User: The target is the alpha-ketoglutarate-dependent dioxygenase AlkB from an Acidobacteriota bacterium: MSHQGQLFPTEQVWPDGFVYRPDFLSRTEEAKILEQIQGEMFKAVDFHGYTAKRRAAEYGLAYDFGSQRTTATKAFPEFLLQLRAHVAAFAGLQSSELVEGMILEYPPEAPIGWHRDAPQFGVVAGISLLSSARMRLRPYSAQGKILSVTLESRSIYVLRGSARWQWQHCIAPVERLRYSIVFRTLRQKERTEGSAPA

The starting binder is a nanobody: QVQLQESGGGLVQAGGSLRLSCAASGNISSDDEMGWYRQAPGKEREFVAGINSDGPDYADSVKGRFTISRDNAKNTVYLQMNSLKPEDTAVYYCAAFLIDDDDDYWGQGTQVTVSS

A model of the two together, with the target as the first chain:
């Protein structure tokens, strides 16, 4: 058996801190969540004069880009509290750390453009529902390959570390109605990282 | 296919201002990102500013001094650079990243030199 010239396929290298788990929710769990979503009020997403095709419902904290402040918004409904606990356990967090939640509705052909989440948030976890989407990731620092992952329905992804801070991501236009539920922690600041009151 | 052409670089005294422009040809939508990167001699290329339908984003080192804007009708992105410092000296590259294309697109670069 010759070993010379044999090459294994190059494995795609994912950013440090990116986690993807298919089948995070059962079909029964997904169905219950989708039913509860029908009772929620979605609003158009506007940012700097742009109106996106996706719509959103926000819970817990809202972030205002103009003032760079968080403010309280409507409380998590019970079904989101239960999902938050499941997400927190998966991500190695306490439920109370996931202070911000959002349900996103993607009608057919809706995307979300290249971005990083607002810098006031830390860990990001996203759940896909109803249909799949193509998430794409790229680093900011250099020319490089764009990485792609199919976010299957009932899956979870988590962004922390390099994936959160050194990479941007997008969702390509979806073919069918999709929902996503996103939870975020607040970013840990220097005064919370072992700084003791005097 | 996207082609990018930068302009507006040059020599400027510390504390001065420059405005960079990048004209794009080809199929770019408001959901795609256009942005500016820079590379100083012997250093890796670094992010400066980007803009898409969700708005602008900036590297920490330029926040409050640089402003990115976009004219979608002309497919042109601008970088207004104020309060320039010698450490801003670099080749500035325009880039575009499409939400449904695996390739990234880059301009030739334009030199910005900030003298003390």
């Amino acid at each position: 058996m010759s070993h010379q010239g044999q090459l294994f396929p190059t494995e795609q290298v994912w950013p440090d801190g990116f986690v993807y788990r298919p089948d995070f929710l059962s079909r029964t769990e997904e169905a219950k969540i989708l039913e509860q979503i029908q009772g929620e009020m979605f609003k158009a997403v506007d940012f700097h004069g742009y109106t996106a095709k996706r719509r959103a419902a926000e819970y817990g904290l809202a972030y205002d880009f103009g003032s760079q402040r968080t403010t309280a918004t409507k409380a998590f409904p019970e079904f989101l509290l239960q999902l938050r606990a499941h997400v927190a356990a998966f991500a190695g967090l306490q439920s109370s750390e996931l202070v911000e939640g959002m349900i996103l509705e993607y009608p057919p052909e809706a995307p979300i453009g290249w971005h990083r989440d607002a810098p006031q948030f830390g860990v990001v976890a996203g759940i896909s529902l109803l249909s799949s989407a193509r998430m794409r990731l790229r680093p900011y620092s250099a020319q490089g390959k764009i990485l792609s992952v199919t976010l299957e329905s009932r899956s979870i992804y988590v962004l922390r570390g390099s994936a959160r801070w050194q990479w941007q991501h997008c969702i390509a236009p979806v073919e069918r109605l999709r929902y996503s539920i996103v939870f975020r922690t607040l970013r840990q600041k220097e005064r919370t990282e072992g700084s003791a009151p005097a | 296919q996207v082609q990018l052409q930068e302009s507006g670089g040059g020599l400027v005294q510390a504390g001065g201002s420059l405005r960079l422009s990048c004209a794009a040809s080809g199929n770019i939508s408001s959901d795609d990102e256009m942005g500016w990167y820079r590379q100083a001699p012997g250093k890796e290329r670094e992010f400066v500013a980007g803009i898409n339908s969700d708005g602008p984003d900036y590297a920490d080192s330029v926040k409050g001094r640089f402003t990115i804007s976009r004219d979608n009708a002309k497919n042109t992105v601008y970088l207004q650079m104020n309060s320039l410092k010698p450490e801003d000296t670099a080749v500035y590259y325009c880039a575009a990243f499409l939400i449904d294309d695996d390739d990234d697109y880059w301009g030739q670069g334009t030199q910005v030199t900030v003298s003390s």

Where does it sit?

Reply: It covers the target loop from P111 to R116, nearby strand residues R136, R138 and Q168, and a loop bearing Y50. All three CDRs, the binder's variable loops, take part, along with some framework. Numbering is sequential along each chain, not by an antibody scheme. The structures are models, and the binding effects estimated from them have not been tested experimentally.

User: What does N52G do to the binder?

Reply: It is predicted to be tolerated, leaving the starting design as the reference, the best so far. In CDR2, N52 hydrogen-bonds to the backbone of target W114, which glycine only grazes. A new contact between binder D54 and target H115 may compensate.

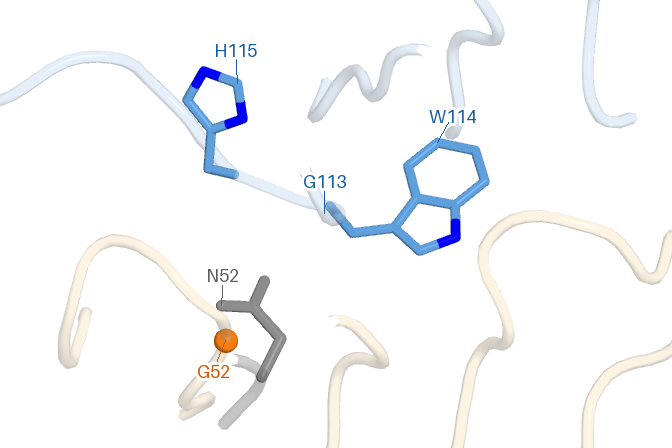
N52G beside target G113, W114 and H115, with the old side chain gray, the new one orange and target residues blue. Here and below, any dashes link polar atoms that lie close in one sampled model; the discussion ignores those that don't recur across predictions.

User: And D100S?

Reply: D100S is predicted to improve binding greatly and joins the reference. Both residues at this CDR3 position merely brush target R136, so the benefit may be indirect. Binder D31 gains contact with target G113 and a backbone-to-backbone hydrogen bond with W114, while binder E33 gains a salt bridge to target R138. Binder D54 loses its bridge to target R54.

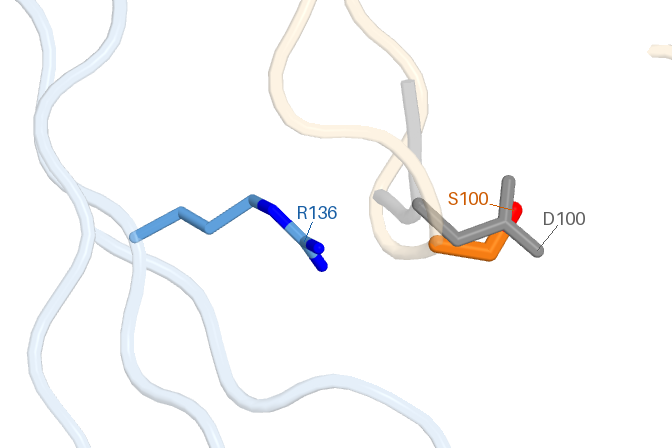
D100S beside target R136.

User: What about E33Y?

Reply: This change is predicted to be very damaging and is dropped. In CDR1, E33 rests against target W114, pairs with R138 and hydrogen-bonds to Q168. Tyrosine keeps only the W114 contact, and binder D31 loses its backbone bond to that residue. Removing a negative charge beside an arginine probably contributes to the cost.

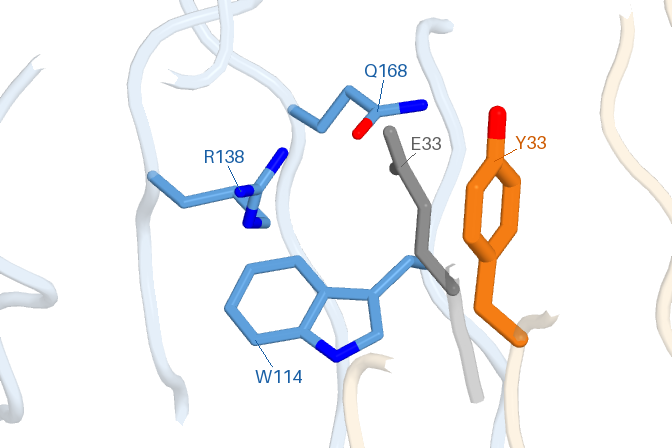
E33Y with target W114, R138 and Q168.

User: How does N52S fare?

Reply: It is predicted to impair binding, so N52 stays. Serine preserves the hydrogen bond to the backbone of target W114, but lacks the packing against W114 that asparagine has in this reference, perhaps because it is shorter.

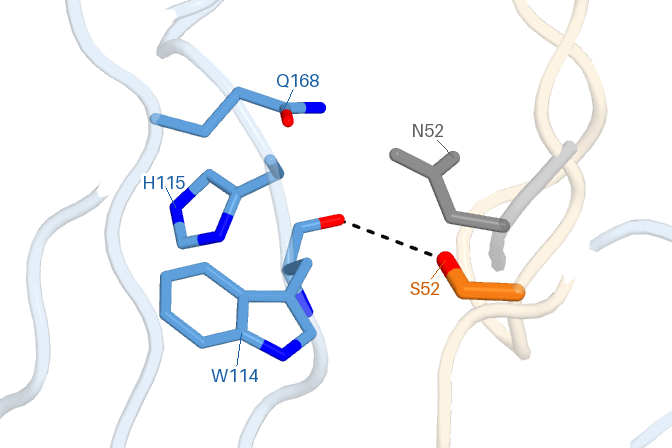
N52S near target W114, H115 and Q168.

User: What happens with E33Y/G55F?

Reply: The pair is predicted to be advantageous, and this variant becomes the reference. In CDR2, G55 has no stable partner, whereas F55 meets target F65. Binder Y33 lies against target W114 and Q168, giving up glutamate's salt bridge and hydrogen bond. The binder shifts, bringing its D31 and S53 against target Y50, while D31 loses its backbone bond to target W114.

Since E33Y alone fares badly, F55 evidently turns the result around, plausibly by burying two aromatic surfaces against each other.

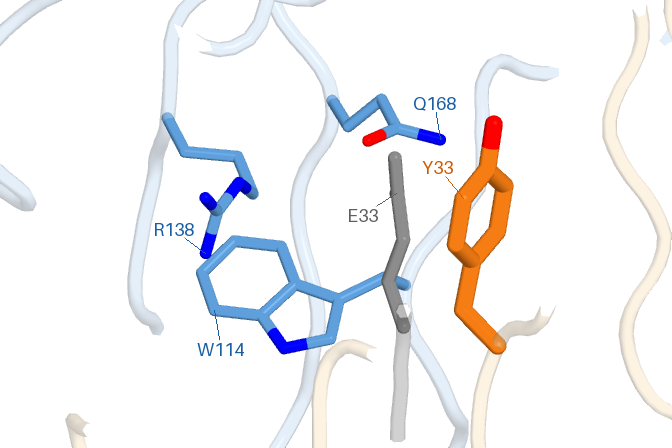
E33Y, from E33Y/G55F, with target W114, R138 and Q168.

User: What does D31E do?

Reply: It is predicted to be harmless but no real gain, so the reference stands. Like D31, the longer E31 hydrogen-bonds to target Y50 and touches Y50 and P111. It also reaches target R54 for a salt bridge and the G113 backbone for a hydrogen bond. Extra polar contacts need not pay, possibly because they replace bonds to water.

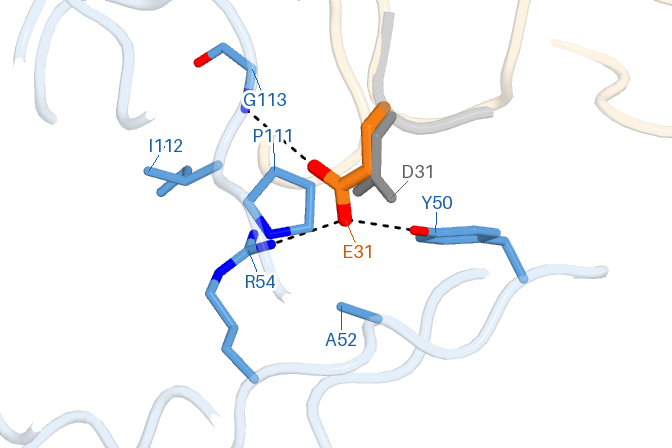
D31E among target Y50, R54, P111 and G113.

User: And P56T?

Reply: P56T is predicted to impair binding severely and is discarded. The CDR2 proline has no lasting target contact, while threonine touches target F47. However, binder S30 and D31 lose their hold on target Y50, which meets framework N72 instead. Proline restricts the backbone, so it may matter by shaping the loop.

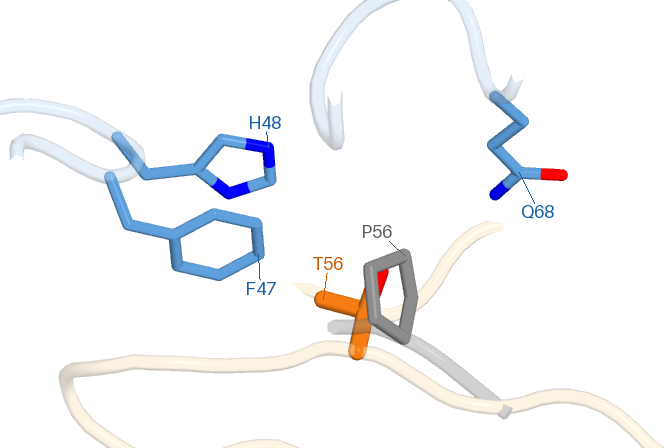
P56T near target F47, H48 and Q68.

User: What about N52L/D104K?

Reply: Together they are predicted to be very harmful, and neither is kept. The variant cannot be placed reliably on the target, so its contacts are unknown. Leucine's side chain cannot replace the hydrogen bond from binder N52 to target W114, and lysine reverses the charge of CDR3's D104, which pairs with target R138. Either could be responsible.

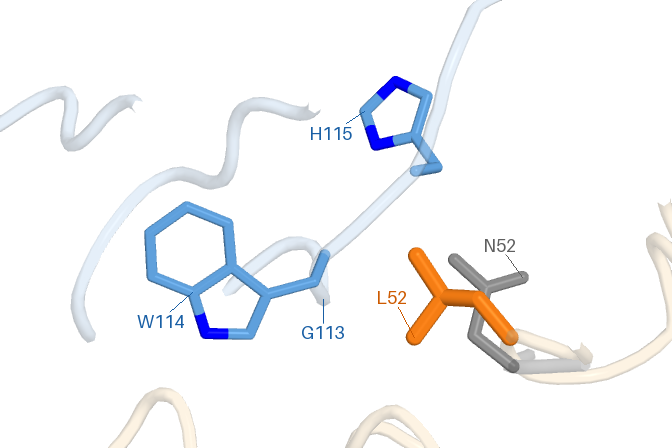
N52L, with the variant laid onto the reference's pose, near target G113, W114 and H115.

User: How does D54R/I99E compare?

Reply: This pair is predicted to be tolerated, without displacing the reference. Binder D54 touches target F47 and pairs with target R54; arginine instead touches F65 and sits near the target's positive R54 and R184. In CDR3, E99 keeps isoleucine's backbone bond to target R136 and its contacts with P111 and G113, trading P173 for I112 and C170. Binder D31 gains a salt bridge to target R54, so gains may offset the repulsion.

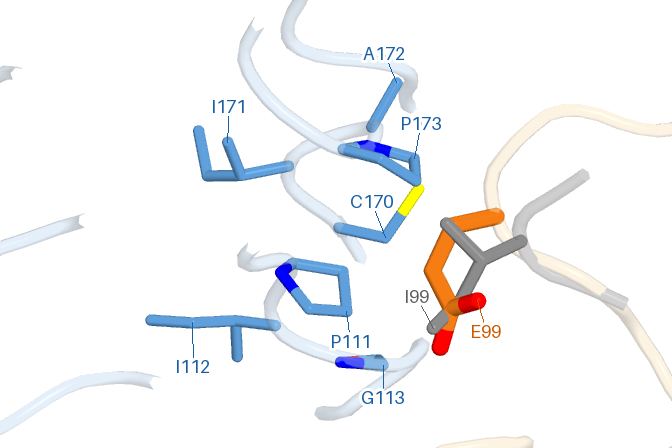
I99E among target P111, I112, G113, C170 and P173.

User: What does N52S do in the current reference?

Reply: Here it is predicted to be helpful, and it is carried forward. Serine retains the bond to the backbone of target W114 and adds packing against G113, while binder D54 gains contact with target H115. Asparagine no longer packs against W114 in this reference, so the smaller residue may have less to lose than it does before E33Y/G55F.

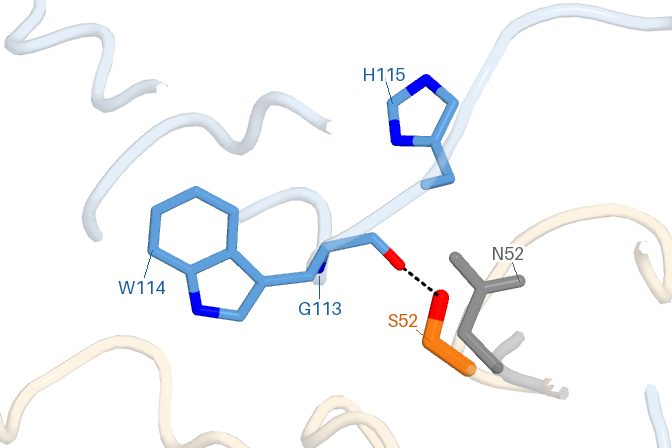
N52S beside target G113, W114 and H115.

User: And P56T, with S52 in place?

Reply: It is again predicted to be damaging, though less so, and proline stays. Threonine only skims target F65. Binder D54 exchanges target H115 for V45 and F47, and binder N72 loses a hydrogen bond to the backbone of target H48. These knock-on effects also suggest a structural role for a proline without a steady partner.

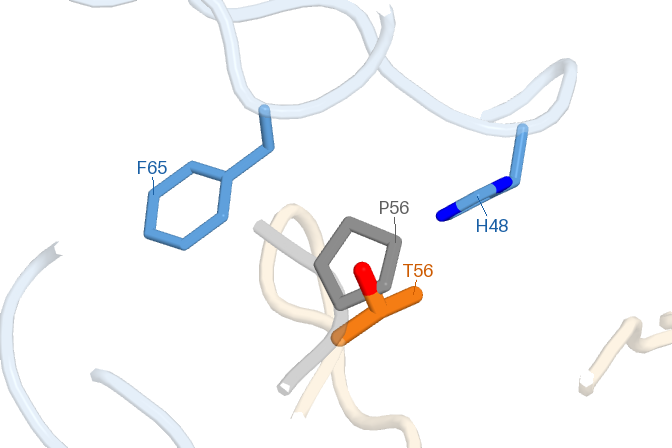
P56T near target H48 and F65.

User: What about F97M?

Reply: Predicted binding is about unchanged, and the reference keeps F97. This CDR3 ring touches target W114, R138 and A142, whereas methionine touches only R138. The other two contacts appear dispensable here.

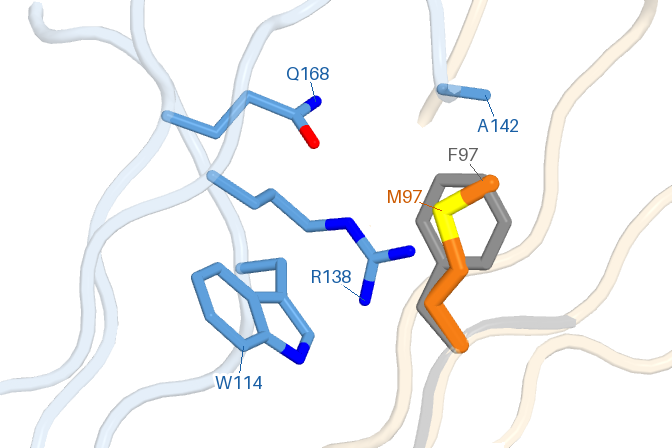
F97M with target W114, R138, A142 and Q168.

User: How does D31M fare?

Reply: D31M is predicted to be highly damaging and is set aside. Methionine still lies against target Y50 and P111, but the hydrogen bond to Y50 disappears, as does packing by binder S30, S52 and D54. Since glutamate is tolerated, the position seems to favor an acidic hydrogen-bond acceptor.

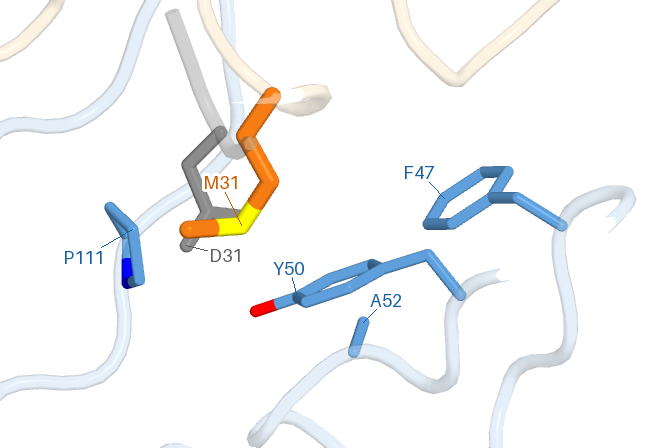
D31M among target F47, Y50, A52 and P111.

User: And I99W?

Reply: It is predicted to impair binding sharply, so I99 remains. Isoleucine fits against target P111, G113 and A172. Tryptophan keeps the backbone bond to target R136 but rests only on P173, and binder S52 loses contact with target G113. The large ring probably fits poorly in a space that accepts isoleucine or glutamate.

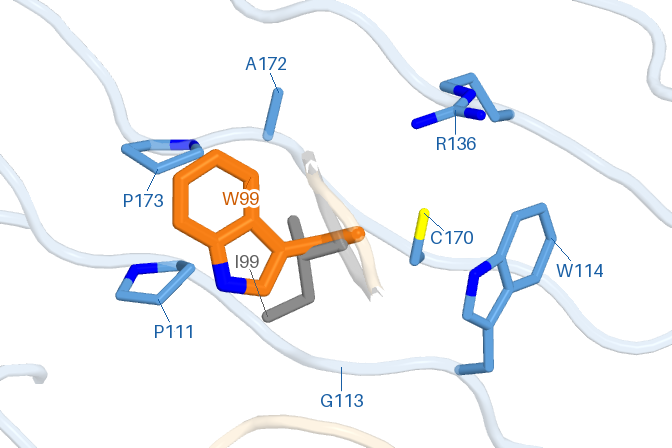
I99W among target P111, G113, R136, A172 and P173.

User: What happens with the reversal Y33E?

Reply: Restoring glutamate is predicted to be very harmful, and Y33 stays. E33 touches target W114 and hydrogen-bonds to Q168, but does not recover its salt bridge to R138. The binder shifts, and its D31 leaves target Y50 and P111 for G113 and W114. The preference at position 33 thus seems to depend on context: glutamate with the original CDR2, tyrosine alongside S52 and F55.

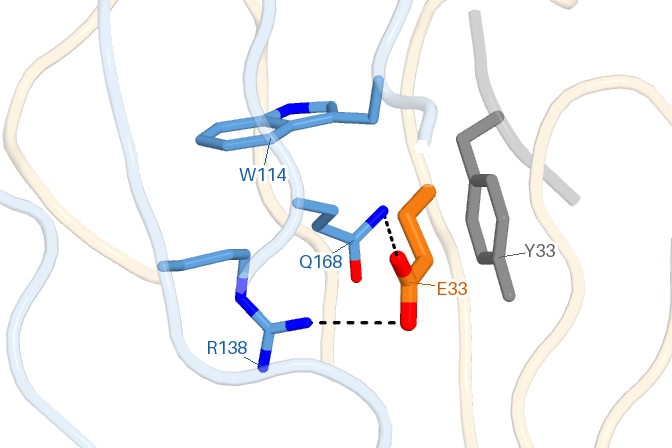
Y33E with target W114, R138 and Q168.

User: What does L98F do?

Reply: It is predicted to be harmful and is not adopted. Either residue at this CDR3 position bonds to target W114 through its own backbone. Binder N72 loses its bond to target H48, but the local contacts do not explain the result.

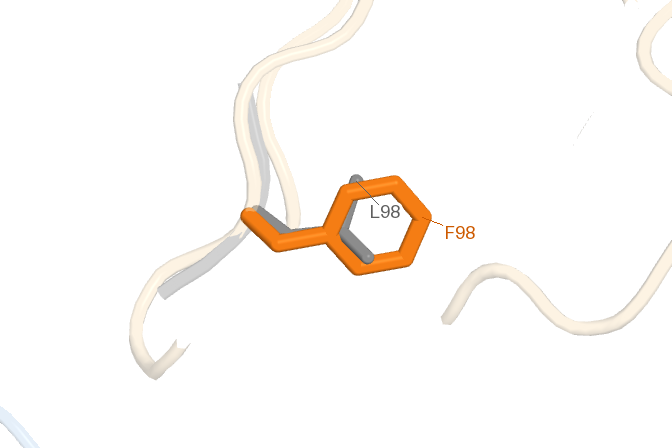
L98F, with no target residue close enough to be drawn.

User: And S52N/D54R?

Reply: The combination is predicted to impair binding greatly, leaving the reference as it is. Binder N52 bonds to the backbones of target G113 and W114 but lacks serine's packing against G113. The new arginine keeps aspartate's contacts with target H115 and adds packing against I112 and R54, yet brings positive charge close to target R54 and R184. Repulsion is plausible, but S52N also undoes a favorable change, so arginine's share is unclear.

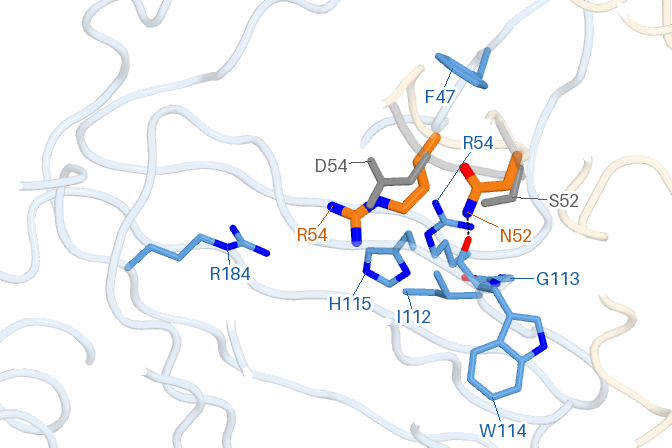
S52N/D54R among target R54, I112, G113, W114, H115 and R184.

User: Which design is best overall?

Reply: The variant carrying E33Y/N52S/G55F/D100S is predicted to bind far better than the start, with a confidently modeled interface. Its sequence is: QVQLQESGGGLVQAGGSLRLSCAASGNISSDDYMGWYRQAPGKEREFVAGISSDFPDYADSVKGRFTISRDNAKNTVYLQMNSLKPEDTAVYYCAAFLISDDDDYWGQGTQVTVSS

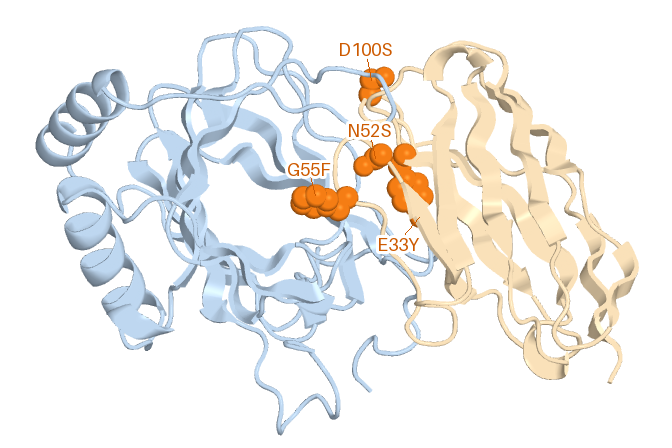
The whole final complex, with the target pale blue, the binder pale orange and side chains that differ from the start as orange spheres.

User: What does this target want from a binder?

Reply: The predictions favor aromatic residues together at binder positions 33 and 55, the first against target W114 and Q168, the second against F65. Alongside them, they favor a small serine at 52 bonding to the target's W114 backbone, and an acidic residue at 31 for target Y50.

In CDR3, they favor serine over aspartate at 100, leucine at 98 and a medium-sized side chain at 99, while 97 accepts phenylalanine or methionine. The backbones of 98 and 99 bond to target W114 and R136. Binder D57, D102 and D104 complement target R116, R136 and R138, though no variant isolates those bridges.

The predictions argue against large rings at binder 98 or 99, methionine at 31, threonine in place of P56, and the pairs N52L/D104K and S52N/D54R. Positions 33 and 52 are best judged with their neighbors, since their predicted preferences reverse as the design changes.